A binder at this site on the lysozyme inhibitor LprI-like N-terminal domain-containing protein of Enterobacterales faced a mixed chemical problem. The helices and loops there place nonpolar side chains, which favor burial, beside acidic and hydroxyl groups, which need polar partners once water is displaced. The binder was a 117-residue nanobody, numbered sequentially here, as is the target. All structures and outcomes were computed by a model, and none was tested experimentally.

Target sequence: MKLFSVLSFFIILISASDKDKKNTNEIIEKCMNIKYSPDVIDCMMKKEKETKKAYNKEFEAYLKSELNQDEISRDKESFTKLAREAKEGWDLYSENECLAEAASYEKNNDGYNATYNICLIEKNTQRINYYKEHKH

Starting nanobody: QVQLVESGGGLVQSGDSLRLSCTASGRNSFILEMGWYRQAPGKRRELVADIILRSSTNYADSVKGRFTISRDNTKDTVYLQMNSLKPEDTAVYYCNAVYLSDRKRYWGKGTQVTVSS

A model of the two together, with the target as the first chain:
Amino acid sequence: MKLFSVLSFFIILISASDKDKKNTNEIIEKCMNIKYSPDVIDCMMKKEKETKKAYNKEFEAYLKSELNQDEISRDKESFTKLAREAKEGWDLYSENECLAEAASYEKNNDGYNATYNICLIEKNTQRINYYKEHKH
Amino acid sequence: QVQLVESGGGLVQSGDSLRLSCTASGRNSFILEMGWYRQAPGKRRELVADIILRSSTNYADSVKGRFTISRDNTKDTVYLQMNSLKPEDTAVYYCNAVYLSDRKRYWGKGTQVTVSS
């Protein structure tokens, strides 16, 4: 195994993780000026919905871009099926991981709801960046 | 580095009041939660009170009506007003905070509160 391959993998993972956290913090900071905590939660929920919509849109753009590649010999039917299955797997992983993180709080308190939505925004943002970086 | 510095502990008599304070420093990020846990000898650390976001407060049943938590967001400082203290309130009281930037919980070193009968 070449040392370059290992180093490149490490650098890419570190950069992607830091970028995703910075993007999430910028999105959420707009909600933090709200004084009434349930309105902060409503703001976070709105931001989660917006990033989820953007994530779904970016997946479809990614899929369309990959299927329009003529110079690559590829089983387009198999790619479509596996890409959609991978997206379903990401959705399930994201839901369960974010519920687990939120479970350190009593269900339905503001700590639970804030943690859950911040986590989902981070997952949505991370996957948007993945699709943008992996277009061929 | 994140530091939490508690003050206001001490030895008091049953029925007395104390006010704890704790200031967080070392990170320029919104603090999602600040609060107080306590640990008596031979017992697990337990939640006393927290304040989540700017105004959502939670209290242990054993302190409701006697303790009041409040927060000064301009100073990153949390306060615990402890009234009508009882011998069973004797414990080390730990300040803690959760930052938006990493969602990790940070702990102070603790301050001793001792309530004699």
């Amino acid at each position: 195994m070449k040392l370059f391959s290992v180093l490149s993998f490490f650098i890419i993972l570190i950069s992607a993780s830091d970028k995703d956290k910075k993007n999430t913090n910028e999105i959420i900071e707009k909600c933090m000026n709200i004084k009434y905590s349930p309105d902060v939660i409503d703001c976070m929920m709105k931001k989660e919905k917006e990033t989820k919509k953007a994530y779904n849109k970016e997946f479809e753009a990614y899929l369309k871009s990959e299927l329009n590649q003529d110079e690559i010999s590829r089983d387009k039917e198999s790619f479509t099926k596996l890409a959609r299955e991978a997206k379903e797997g990401w959705d399930l992983y994201s839901e369960n991981e974010c519920l687990a993180e939120a479970a350190s709080y009593e269900k339905n308190n503001d700590g639970y709801n804030a943690t859950y939505n911040i986590c989902l925004i981070e997952k949505n943002t991370q996957r948007i960046n993945y699709y943008k970086e992996h277009k061929h | 580095q994140v530091q939490l510095v508690e003050s206001g502990g001490g030895l008091v008599q049953s029925g007395d009041s104390l006010r704890l304070s704790c200031t967080a420093s070392g990170r320029n990020s919104f603090i999602l939660e600040m609060g107080w846990y306590r640990q008596a000898p031979g017992k697990r650390r337990e939640l006393v009170a927290d304040i989540i976001l700017r105004s959502s407060t939670n209290y242990a049943d054993s302190v409701k009506g006697r303790f009041t938590i409040s927060r000064d967001n301009t100073k990153d400082t949390v306060y615990l007003q402890m009234n009508s203290l009882k011998p069973e309130d004797t414990a080390v009281y730990y300040c803690n905070a959760v930052y938006l930037s990493d969602r990790k919980r940070y702990w102070g070193k603790g301050t001793q509160v001792t309530v004699s009968s």

The starting sequence served as the working design, against which each mutant was compared. The first mutant was Ser55→Gly/Leu100→Phe. Ser55, in CDR2, hydrogen-bonded to target Ser37, and Leu100, in CDR3, lay against target Ile28. It was a far poorer predicted binder. No reliable pose emerged, so the lost hydroxyl and the bulkier ring could not be judged separately.

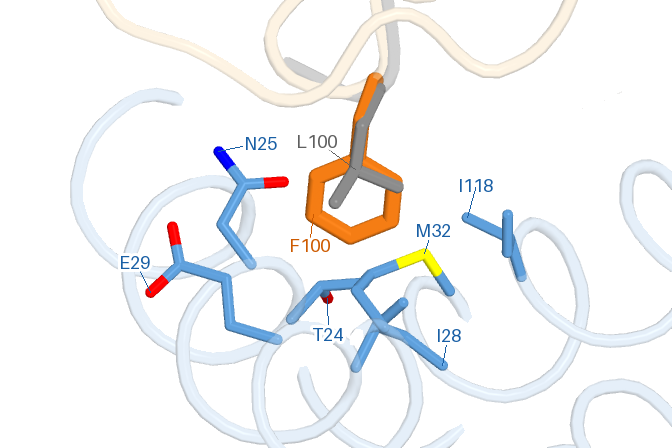
Leu100→Phe laid onto the working pose near target Ile28 and Met32, with the old side chain gray, the new one orange and the target blue. The close-ups each come from a single predicted structure, whose polar contacts are dashed; the discussion ignores those that don't recur across predictions.

Ile52→Val/Ser56→Gly/Leu100→Lys altered Ile52, which touched target Tyr105, Asp110 and Gly111; Ser56, hydrogen-bonded to target Asp110; and Leu100, beside target Ile28. The mutant scored far below the working design and had no dependable pose. Trimming side chains while putting a charge by a nonpolar patch may have cost both packing and polar bonding.

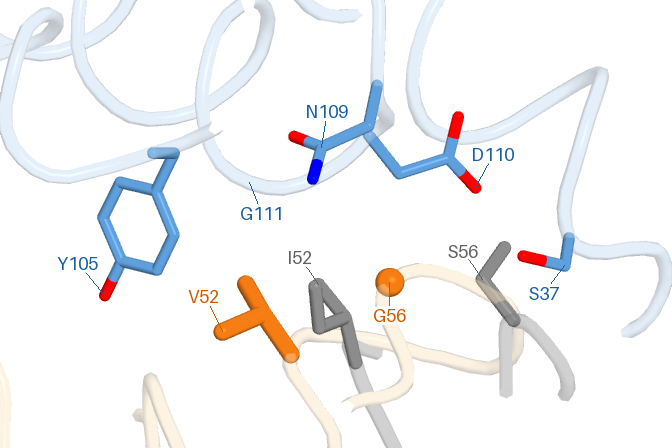
Ile52→Val and Ser56→Gly near target Tyr105, Asp110 and Gly111.

Glu33→Trp/Ser56→His replaced the CDR1 residue hydrogen-bonded to target Tyr105 and the serine bonded to target Asp110. The pair was expected to reduce affinity. Trp33 kept the bond to Tyr105 and reached target Ala114, but His56 merely touched Asp110, and binder Leu53 and Ser55 lost contact with target Ser37. The larger side chains probably displaced CDR2.

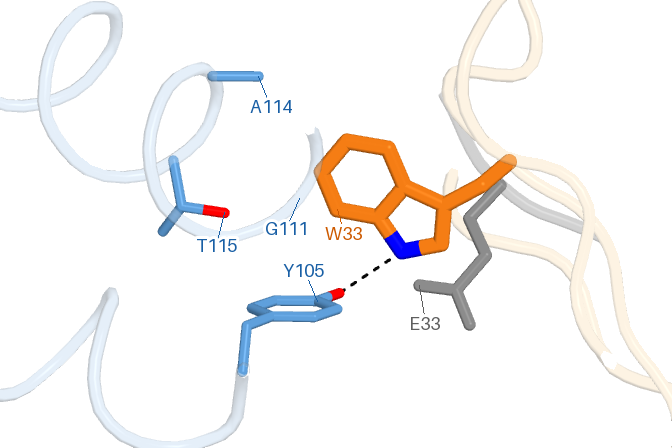
Glu33→Trp near target Tyr105 and Ala114.

In Leu32→Glu/Ser55→Asp/Arg103→His, the leucine had rested on target Met32 and Ile118, the serine had bonded to target Ser37, and the arginine, in CDR3, had formed salt bridges with target Glu101 and Glu122. This was a poorer predicted binder, and it docked differently. Glu32 still touched Met32, but Asp55 paired with target Lys21 and His103 bonded to the backbone of target Ile34 and Lys35. Adding acids and removing a cation plausibly disfavored the original, acidic site.

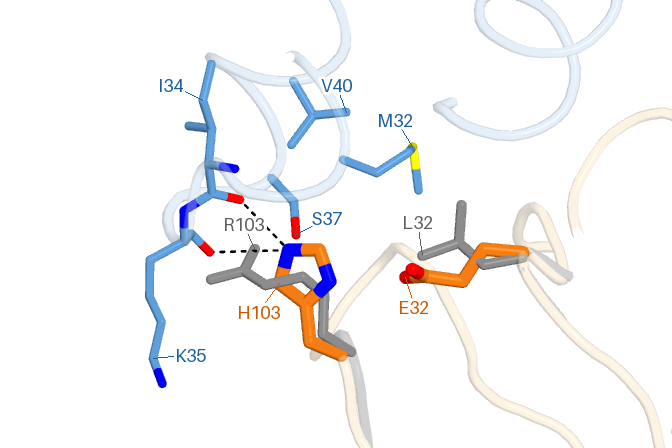
Arg103→His and Leu32→Glu, with the old binder laid onto the new pose, near target Met32, Ile34 and Lys35.

Leu53→Ile/Arg103→Thr changed a CDR2 leucine nestled among target Met32, Ser37, Val40 and Ile41, along with the salt-bridging arginine. It scored far below the working design. The pose was too uncertain to interpret, although threonine could not have replaced arginine's charge or reach.

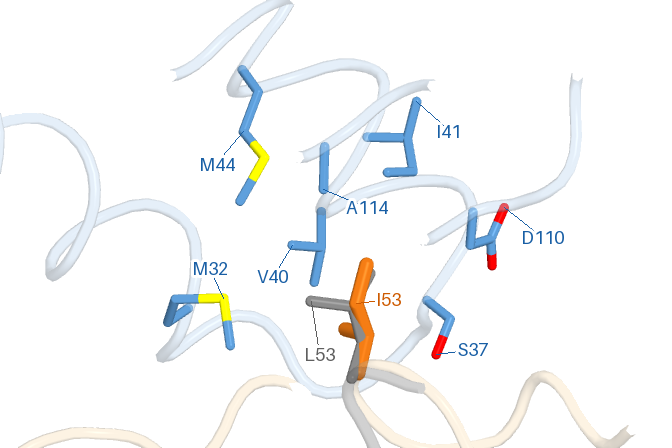
Leu53→Ile near target Met32, Val40 and Ile41.

Ile52→Gln/Leu100→His put polar groups where aliphatic ones had met target Tyr105, Asp110 and Gly111 and, in CDR3, target Ile28. A large reduction in affinity was predicted. No convincing complex formed, perhaps because burying polar groups there carried a desolvation cost.

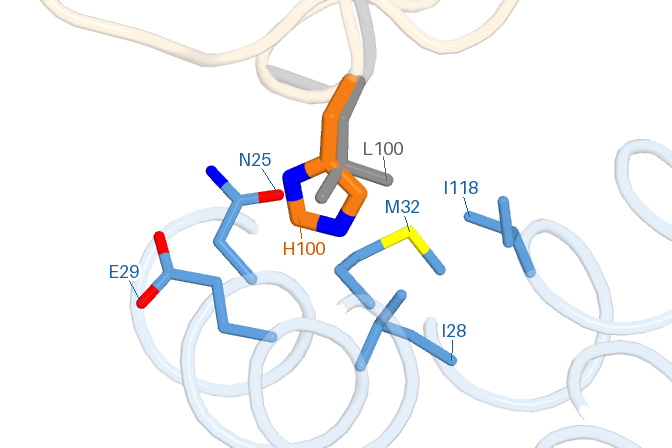
Leu100→His laid onto the working pose near target Ile28 and Met32.

Ile52→Val/Ser55→Gly/Arg103→Ile revisited the residues facing target Gly111, Ser37 and the glutamate pair, respectively. The mutant was a much poorer predicted binder. It lacked a trustworthy pose, and any of its changes could have been responsible.

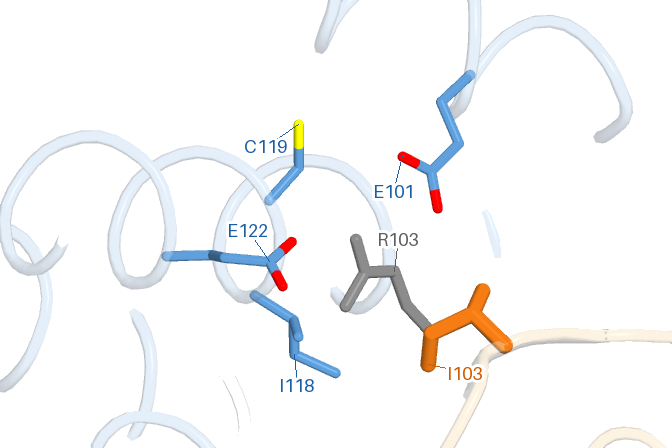
Arg103→Ile laid onto the working pose near target Glu101, Ile118 and Glu122.

Val98→Leu lengthened a CDR3 residue that only grazed target Tyr105. It scored below the working design. Leu98 came no closer to real contact, while binder Ser101 and Arg103 gained hydrogen bonds to target Asn25 and Arg103 lost its salt bridge to target Glu101. The extra bulk seemed to shift the loop, trading an ion pair for less useful bonds.

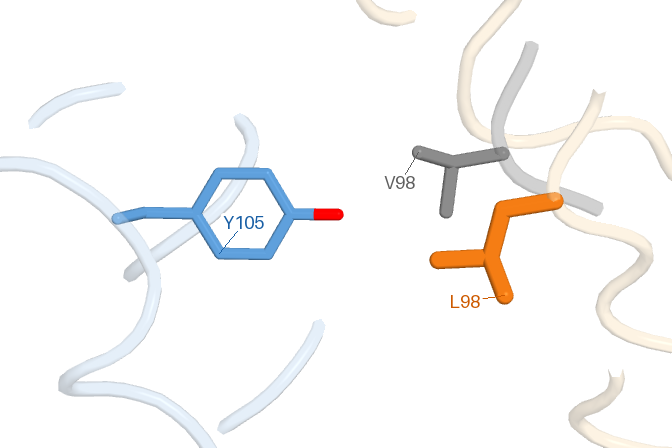
Val98→Leu beside target Tyr105.

Ser55→Thr added a methyl group to the residue hydrogen-bonded to target Ser37. The change was expected to enhance affinity, and the mutant became the working design. Thr55 kept serine's bonds and also bonded to the Ser37 backbone, while the backbones of binder Ile52 and Arg54 engaged that same residue. Threonine's branch may have steadied the turn while preserving the hydroxyl.

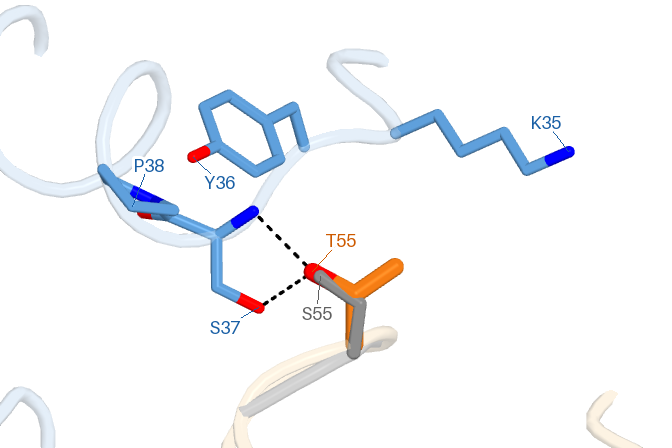
Ser55→Thr near target Tyr36, Ser37 and Pro38.

Ser56→Asn altered the neighboring residue, which now bonded to target Ser37 through its backbone as well as to target Asp110. The result was a poorer predicted binder. Asn56 retained the same contacts, so they did not explain the decline.

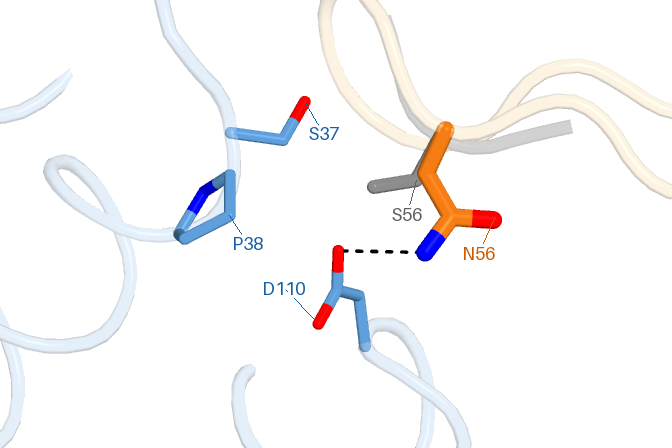
Ser56→Asn near target Ser37 and Asp110.

Leu32→Phe/Leu53→Asn replaced one leucine that now touched only target Ile118 and another that met target Met32, Ser37, Val40 and Ile41. The mutant scored far below the working design. Phe32 spread across target Met32, Ala114 and Ile118, but Asn53 kept only Val40, and binder Ile52 and Arg54 lost their backbone bonds to Ser37. A polar amide in that nonpolar hollow was the likelier cause, though it was not tested alone.

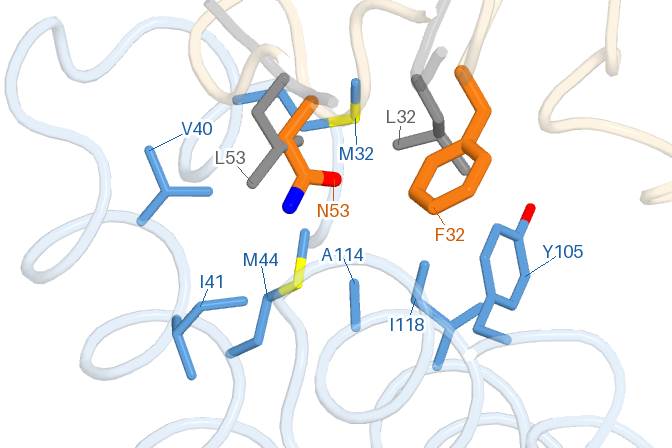
Leu53→Asn and Leu32→Phe near target Met32, Val40, Ile41 and Ile118.

Leu32→Tyr/Glu33→Asp/Arg54→Trp changed the leucine on target Ile118, the glutamate bonded to target Tyr105, and an arginine that lay against target Lys35 and bonded to target Met32 and Ser37. This was a better predicted binder, and all three changes were carried forward. Tyr32 covered target Ala114 and Ile118 and hydrogen-bonded to target Thr115, while Asp33 held the Tyr105 bond. Trp54 kept arginine's contacts and added a bond to the backbone of target Ile34. Broader packing and the removal of a cation beside Lys35 may both have helped.

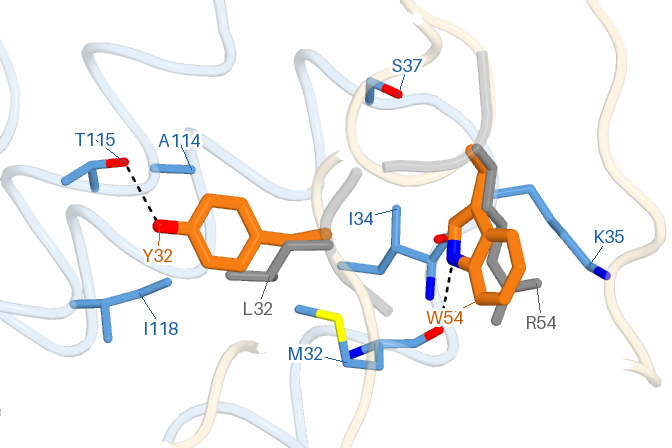
Arg54→Trp and Leu32→Tyr near target Ile34, Lys35, Thr115 and Ile118.

Arg103→Leu removed the charge paired with target Glu101 and Glu122, from a side chain that also lay along target Ile118 and Cys119. The change was expected to reduce affinity sharply. Leu103 retained only Ile118. This isolated change implied that nonpolar contact could not replace the salt bridges, consistent with the mutants carrying histidine, threonine or isoleucine there.

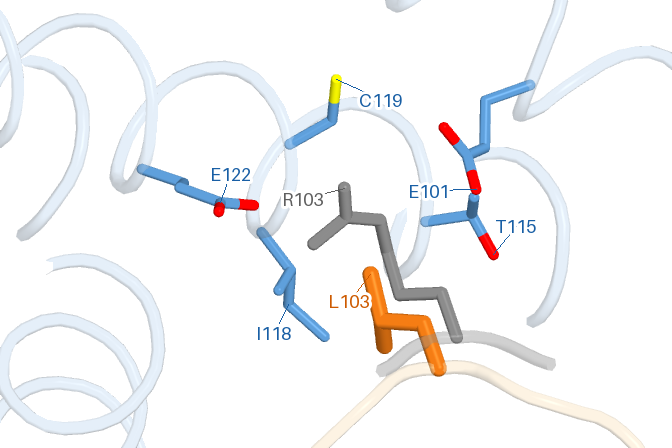
Arg103→Leu near target Glu101, Ile118 and Glu122.

Tyr32→Asp/Leu53→Asp/Thr55→Pro replaced the ring on target Ala114 and Ile118, the leucine by target Val40 and Ile41, and the threonine bonded to target Ser37. It was a far poorer predicted binder, with no credible pose. Carboxylates probably suited the nonpolar surfaces badly, and proline had neither a hydroxyl nor a backbone NH to offer.

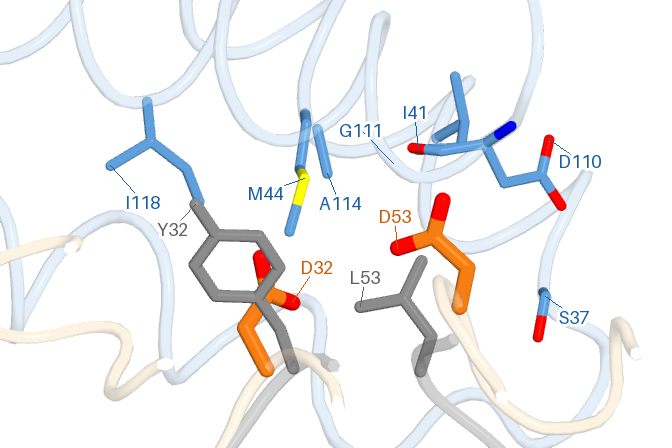
Leu53→Asp and Tyr32→Asp laid onto the working pose near target Ile41, Ala114 and Ile118.

Phe30→Tyr/Asn58→Tyr changed a CDR1 ring resting on target Met32 and a CDR2 residue that just brushed target Asn109. The mutant scored above the working design and replaced it. Tyr30 touched target Glu29 as well as Met32. Tyr58 lay against target Asn109 and Asp110 and hydrogen-bonded to the latter's backbone and side chain. Its longer reach offered the clearer explanation, although the two changes were not separated.

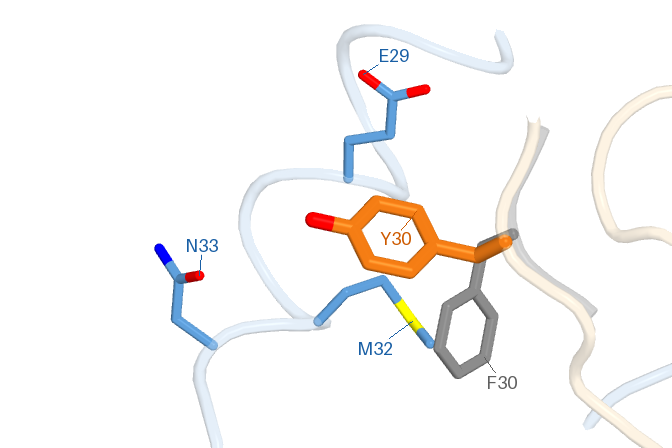
Phe30→Tyr near target Glu29 and Met32.

Tyr30→Asp/Tyr32→Phe altered the ring on target Glu29 and Met32 and the one that covered target Ala114 and Ile118 and bonded to target Thr115. A large loss of affinity was predicted. Asp30 made no lasting contact, and Phe32 kept only Ala114. Repulsion from Glu29 and loss of the anchoring hydroxyl could each have contributed.

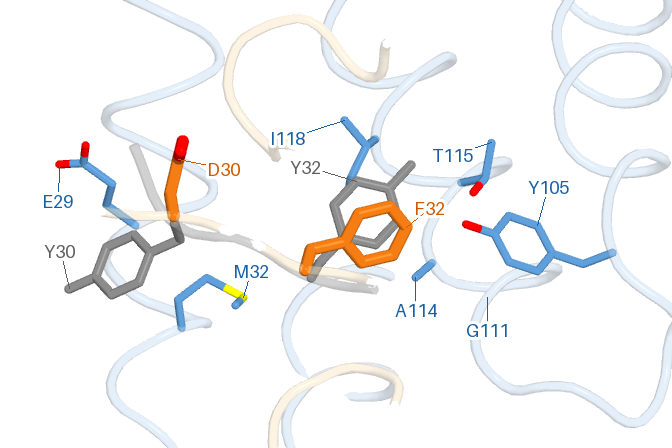
Tyr32→Phe and Tyr30→Asp near target Glu29, Met32, Ala114 and Thr115.

The best design overall therefore carried Phe30→Tyr/Leu32→Tyr/Glu33→Asp/Arg54→Trp/Ser55→Thr/Asn58→Tyr. It was a far better predicted binder than the starting nanobody, with a confidently modelled interface.

Final nanobody: QVQLVESGGGLVQSGDSLRLSCTASGRNSYIYDMGWYRQAPGKRRELVADIILWTSTYYADSVKGRFTISRDNTKDTVYLQMNSLKPEDTAVYYCNAVYLSDRKRYWGKGTQVTVSS

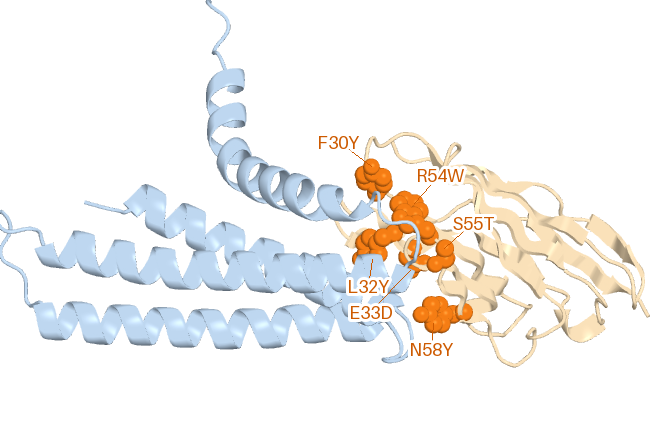
The whole final complex, with the target pale blue, the binder pale orange and the changed side chains as orange spheres.

The predictions favored a CDR2 fastened around target Ser37 by backbone hydrogen bonds and the hydroxyl of binder Thr55, with binder Leu53 seated among target Met32, Val40 and Ile41. They also favored binder Arg103 against target Glu101 and Glu122, a small serine at binder position 56 facing target Asp110, and valine over leucine at 98. Aliphatic residues at binder positions 52 and 100 and an acid at 33, bonded to target Tyr105, remained in place. Aromatic side chains with polar groups suited the surrounding surface: binder Tyr30 on target Glu29 and Met32, Tyr32 reaching target Thr115, Trp54 along target Lys35 and Tyr58 on target Asp110, though these were only tested in combinations. The predictions argued against losing the charge at binder position 103 and, less directly, against glycine at 55 or 56, polar residues at 52, 53 or 100, and acids at 30 or 32.